Mutating a minibinder against a bacterial thioesterase

The target was the bacterial multifunctional acyl-CoA thioesterase I, also named protease I and lysophospholipase L1. All structures and binding changes described here were computed, and none was checked by measurement.

Target sequence: MSRWMCRFLCHAGLILTLYQAFPASAASLRLLALGDSLTAGYGLGKDQGLAAKLEAALKSKGREVRVVNAGVSGDTTAGGLARLDWSLAEPPDAVLVALGANDMLRGLPPQESERNLDAILARLQERKLPVLLIGMKASVNLGLDYAGQFDAIYPRLAKKYGVPLYPFFLEGVALKPGLNQEDGLHPNEKGVDEIVRRLLPDVLRLLDRTKGQKR

Starting design, a 63-residue minibinder: MKKKKLTAEQRAQAVELLSLLLNKRSKDPEVAREAKKAIKEFFKKHPGFRDYTEEELIEAVQF

A model of the two together, with the target as the first chain:
């Protein structure tokens, strides 16, 4: 075989490799963010909330993902459970679960909150949906016993269902005036940026588990 | 019930009061007894909170 035939074969192989390396098109993954006002983006513009900023951050990392905002201000774990089937009507590829803060504020029994979160995770597992569980932390002002019981829900359920846990949704943001709105409770735009920065590695790992799309 | 507008400091006080109200209902008699004392002291410091129901406090600080 002459050198020019080897060159043609190399060029043809390179072209075929390039076509195989570039998917013709990939459907965007749908990441459902199930939560409360922290997820909904209370007090923020549409591009300033968690869903929008997380989607932009994922895009900057080369991930074609639509983050579906399923936050409802005031929702407890019971509220999230009650609307779960509706939230799943357009099937997602993965789910973030960030509920429980309002259960704590209402002083609901931790066992009841755990039962509701358990039911949410069981239904997501039945649908074979990858989940990132996002933890909430009770204030020690609620008493060490209540706070300890409530905080323990998240690692216990993450272990039971074999799902990753992001331990504290507001890590790095809670109680920082420069990162919160005038209410001292809801993140401002800079606070959401910090949440996304901290959360992004866990979400990227979650999305790596959703590799089952054609192409 | 009318939604109340609270400052950030008043929201922190509302969360403190909510935690005391929870602890007043504790099955541990020592926790409940201390919470009842703390609630009396809370209202001495913050008398305006006597006008709030527990639900109004929750609505002011919920997520």
């Amino acid at each position: 075989m002459s050198r020019w035939m080897c060159r043609f074969l190399c060029h043809a192989g390179l072209i075929l490799t390039l076509y195989q390396a570039f998917p013709a098109s990939a459907a965007s993954l749908r990441l459902l963010a199930l939560g409360d006002s922290l997820t909904a983006g209370y007090g923020l513009g549409k591009d300033q909330g968690l869903a929008a900023k997380l989607e932009a951050a994922l895009k900057s990392k080369g991930r074609e993902v639509r983050v579906v905002n399923a936050g409802v201000s005031g929702d407890t774990t019971a509220g999230g459970l009650a609307r779960l089937d509706w939230s799943l009507a357009e099937p997602p590829d993965a789910v973030l679960v960030a509920l429980g803060a309002n259960d704590m504020l209402r002083g609901l029994p931790p066992q009841e909150s755990e039962r509701n979160l358990d039911a949410i995770l069981a239904r997501l597992q039945e649908r074979k949906l990858p989940v990132l569980l996002i933890g909430m932390k009770a204030s020690v002002n609620l008493g060490l016993d209540y706070a300890g019981q409530f905080d323990a829900i998240y690692p216990r359920l993450a272990k039971k269902y074999g799902v990753p846990l992001y331990p504290f949704f507001l890590e790095g943001v809670a109680l920082k005036p420069g990162l919160n709105q005038e209410d001292g409770l809801h993140p401002n735009e800079k606070g959401v940026d910090e949440i996304v920065r901290r959360l992004l590695p866990d979400v990227l790992r979650l999305l790596d588990r959703t590799k089952g799309q054609k192409r | 019930m009318k939604k109340k507008k609270l400052t950030a400091e008043q929201r922190a006080q509302a969360v403190e009061l909510l935690s005391l109200l929870l602890n007043k209902r504790s099955k541990d008699p020592e926790v409940a007894r201390e919470a009842k004392k703390a609630i009396k002291e809370f209202f001495k410091k913050h008398p305006g909170f006597r006008d709030y129901t527990e639900e109004e406090l929750i609505e002011a600080v919920q997520f």

The binder met the target with helix 1, helix 4 and its C-terminal tail. On helix 1, R11 rested against target D183, S19 hydrogen-bonded to the backbone of target N141, and L22 lay against target G107, L142 and Y146. On helix 4, E55 formed a salt bridge with target R106, I58 touched the same arginine, and V61 met target L105 and L185. In the tail, Q62 touched target G74. F63 sat among target L38, A101, L105, L185 and H186, with its backbone hydrogen-bonded to G74 and N102. Each step was made on the working design, the best one so far, and compared with it.

Step 1 was E55F, and the complex was predicted to form less readily. Binder E55 had paired its negative charge with target R106, which a phenyl ring cannot do. The variant had no reliable modelled placement, so the lost salt bridge was a likely cause rather than a demonstrated one. E55 stayed.

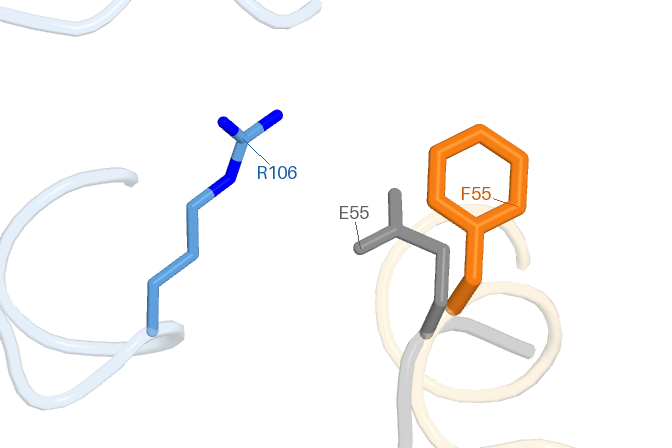
E55F beside target R106, with the old side chain in gray, the new one in orange and target residues in blue. Only one of the repeated predictions is pictured each time, with dashes for its possible hydrogen bonds; the description keeps to bonds found in a majority of the models.

Step 2 was L22Y, and the predicted association was on par with the working design. The tyrosine covered target G107, L142 and Y146 just as the leucine had, and binder A8 picked up a contact with target D183. The patch appeared to accept a ring without rewarding it here, so L22 was retained.

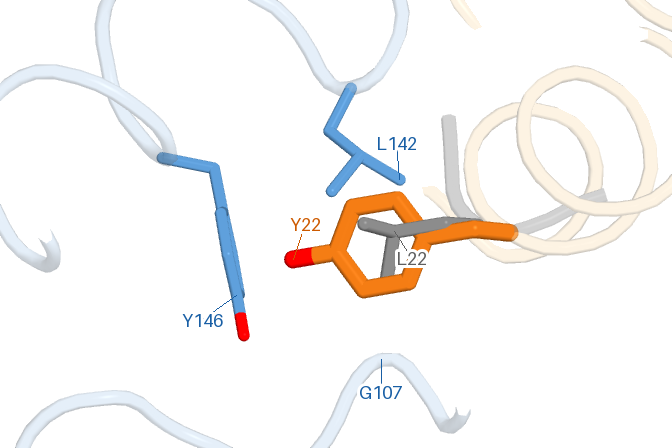
L22Y with target G107, L142 and Y146.

Step 3 applied R25K in helix 1, and binding was presumably maintained. Neither positively charged side chain had a lasting contact with the target. Binder L18 newly touched target L105, to no evident benefit, and the mutation was not carried forward.

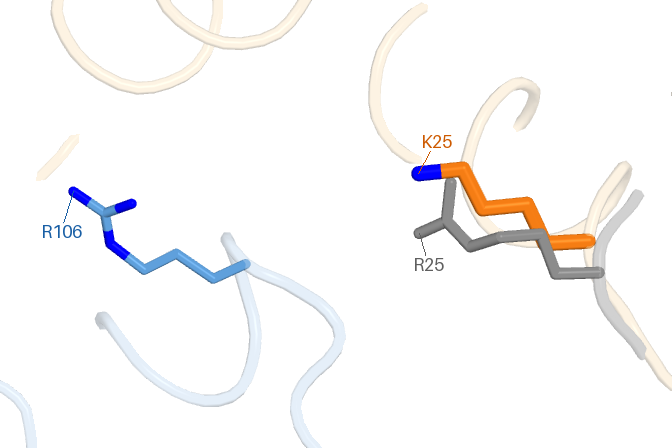
R25K near target R106.

Step 4 introduced A32S, and the variant was expected to equal the working design. This helix 2 position made no consistent target contact as either residue, so the added hydroxyl had no partner there. A32 remained.

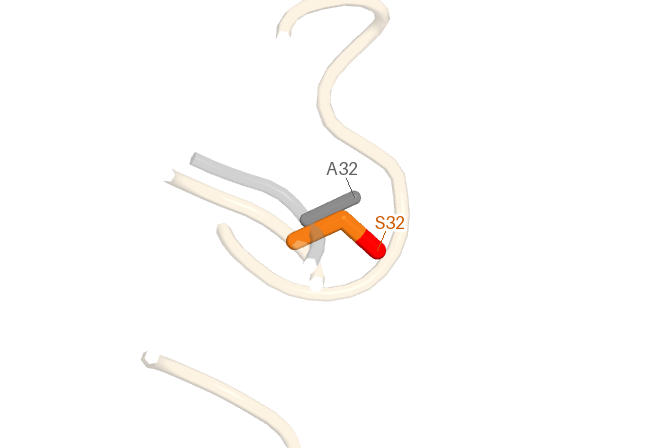
A32S, with no target residue near enough to be drawn.

Step 5 was E55Y, and the complex was predicted to form less readily. As with phenylalanine, the charge facing target R106 was gone and the binder could not be placed with confidence. A ring can stack against arginine and a hydroxyl can accept its hydrogen bonds, but neither seemed to replace the carboxylate. E55 was kept.

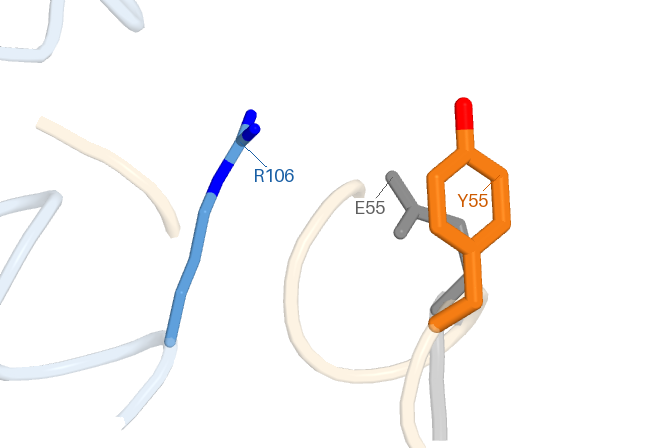
E55Y beside target R106.

Step 6 was R11A, and the predicted association was favored over the working design. The arginine had leaned on target D183 without forming a salt bridge, whereas the alanine touched target L185. Removing a long, flexible side chain that earned little from its charge may have let helix 1 settle against this target loop. R11A entered the working design.

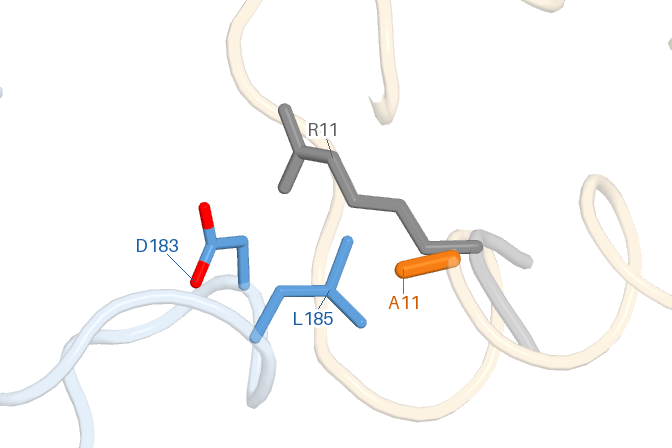
R11A with target D183 and L185.

Step 7 combined Q62H and F63T, and predicted binding was sharply reduced. Binder Q62 had touched target G74, while F63 had filled the largely hydrophobic pocket around target L38, A101, L105, L185 and H186. No dependable pose emerged for the variant. Threonine was probably too small and polar for that pocket, though this step could not divide the blame between the mutations. Both were dropped.

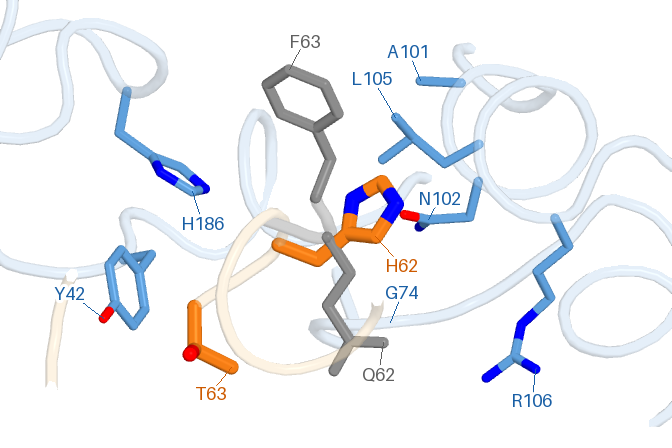
Q62H and F63T laid onto the earlier design's pose, with target Y42, G74, A101, N102, L105, R106 and H186.

Step 8 introduced L22F, and the variant was expected to surpass the working design in binding. In the design carrying R11A, binder L22 touched only target G107, and phenylalanine extended that reach to L142 and Y146. A broad ring plausibly spanned this patch better. That could also explain the neutral L22Y in step 2, when leucine still reached the whole patch. L22F was carried forward.

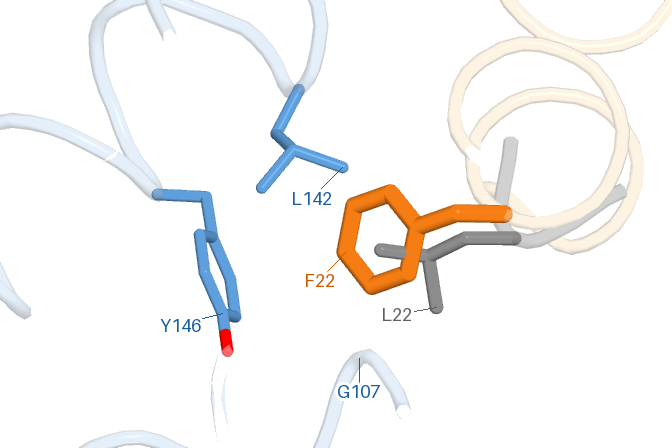
L22F with target G107, L142 and Y146.

Step 9 paired A8F with E55G, and the complex was predicted to form far less readily. Binder A8 had made a backbone-to-backbone hydrogen bond with target E182, a close approach that a bulky ring might obstruct. Glycine at 55 removed the charge facing target R106 and would also tend to loosen helix 4. The variant's placement was uncertain and neither mutation was tested alone, so their shares stayed unknown. Neither was kept.

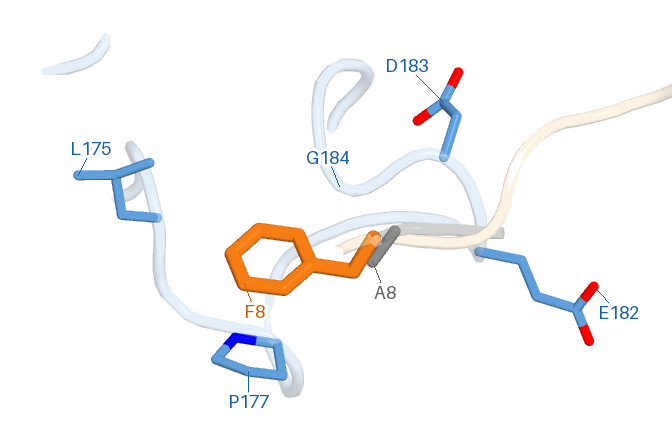
A8F with target L175, P177, E182, D183 and G184.

Step 10 combined S19Y and F22W, and the predicted association was strongly disfavored relative to the working design. Binder Y19 kept the serine's contact with target N141 and added L142. W22 held on to target G107 and L142 and gained L105 and R106, but lost Y146. Broader contact therefore did not mean better predicted binding. Large rings a helical turn apart may have crowded the site, although the contacts singled out neither mutation. S19 and F22 stayed.

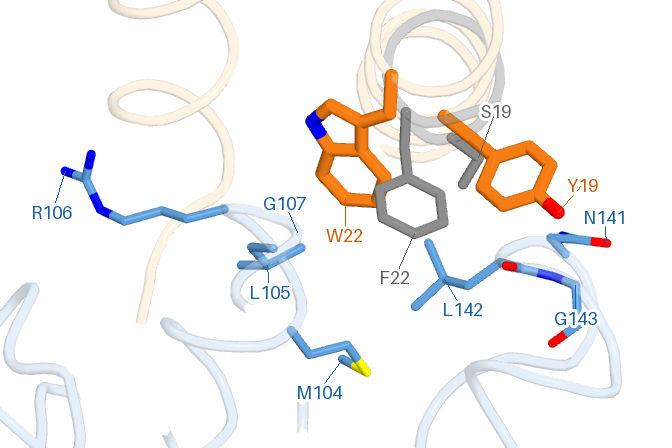
S19Y and F22W with target M104, L105, R106, G107, N141, L142 and G143.

Step 11 applied V61F, and predicted binding was greatly reduced. Binder V61 had fitted against target L105 and L185, which also flanked F63. The variant gave no trustworthy pose. Since both side chains were hydrophobic, size or shape was the likelier problem, and V61 was retained.

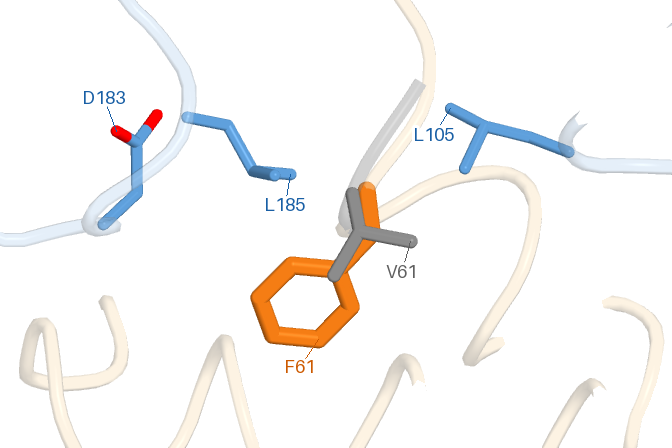
V61F with target L105, D183 and L185.

Step 12 introduced F63N, and the variant was expected to fall far short of the working design. Asparagine could in principle still offer the backbone hydrogen bonds to target G74 and N102, yet no convincing complex was modelled. This pointed to the phenyl ring, seated among the target's leucines and H186, as an anchor, and it suggested that F63T could have been enough to account for step 7. F63 remained.

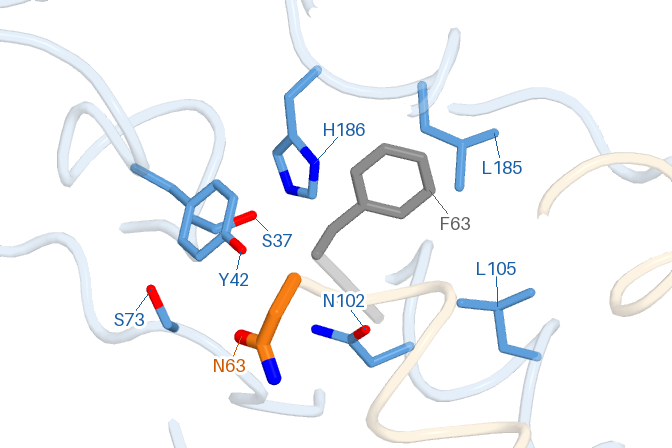
F63N laid onto the earlier design's pose, with target S37, Y42, S73, N102, L105, L185 and H186.

Step 13 paired A11S with A12Y, and the complex was predicted to form more readily. Binder S11 kept the alanine's contact with target L185 and added a hydrogen bond to the backbone of D183. Position 12 had made no lasting contact, but as tyrosine it lay against target L175, G184 and L185 and hydrogen-bonded to the G184 backbone. A loop offering both exposed backbone and leucine side chains seemed well suited to a small hydroxyl beside a polar ring. The gain could be credited only to the pair, and both joined the working design.

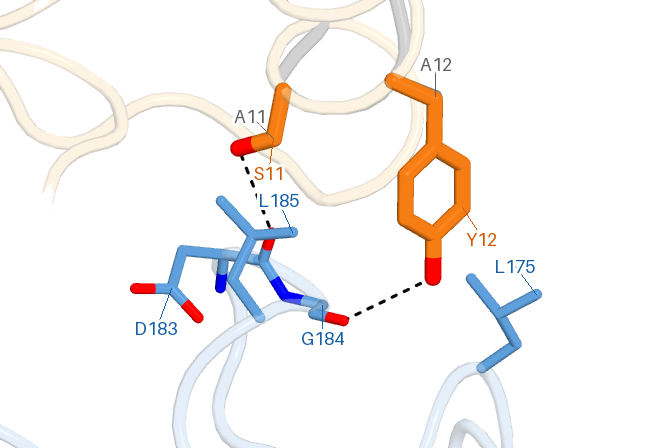
A11S and A12Y with target L175, D183, G184 and L185.

Step 14 was A8S, and the predicted association was disfavored relative to the working design. The backbone hydrogen bond to target E182 survived, and the changes lay elsewhere. Binder F22 lost target L142, and binder N23 lost its hydrogen bond to the backbone of target N141. Meanwhile, binder V61 gained target L105 and the F63 backbone gained hydrogen bonding to target S37. Helix 1 may have shifted, but the local contacts did not explain the loss. A8 stayed.

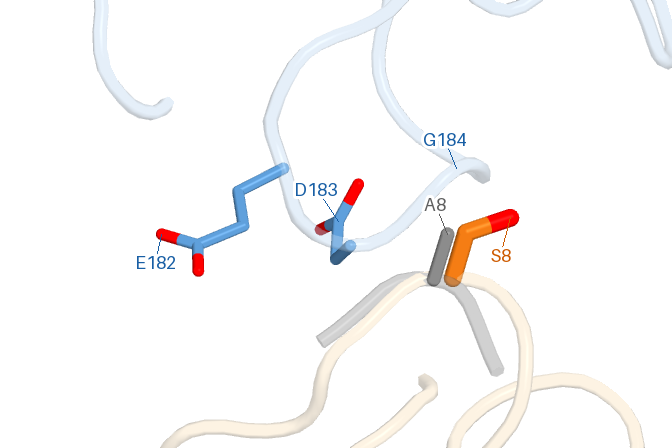
A8S with target E182, D183 and G184.

Step 15 applied F22Y, and binding was presumably maintained. The ring still covered target G107, L142 and Y146, and binder V61 gained a contact with target L105. The hydroxyl made no hydrogen bond to the target and seemed merely tolerated, so F22 was kept.

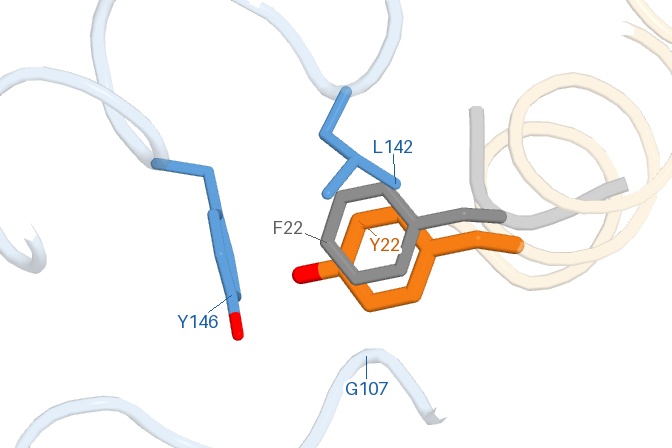
F22Y with target G107, L142 and Y146.

The best design overall came from step 13 and differed from the start by R11S, A12Y and L22F. It was predicted to bind far better than the starting design, with a confidently modelled interface.

Final design: MKKKKLTAEQSYQAVELLSLLFNKRSKDPEVAREAKKAIKEFFKKHPGFRDYTEEELIEAVQF

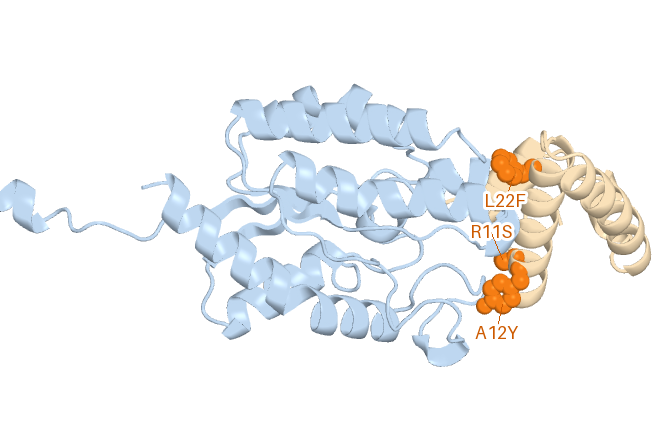
The whole final complex, with the target in pale blue, the binder in pale orange and the side chains that differ from the start as orange spheres.

The predictions favored a binder anchored by phenylalanine at 63 in the pocket of target L38, A101, L105, L185 and H186, with compact valine at 61 and glutamate at 55 opposite target R106. On helix 1, they favored phenylalanine or tyrosine at 22 over target G107, L142 and Y146. Along the target loop around D183 to L185, they favored alanine at 8 and a small residue at 11, best as serine paired with tyrosine at 12. They weighed against a small polar residue at 63, a ring at 61, uncharged replacements at 55, serine at 8, and tyrosine at 19 together with tryptophan at 22. Conservative changes at 25 and 32, which had no lasting hold on the target, made no appreciable predicted difference.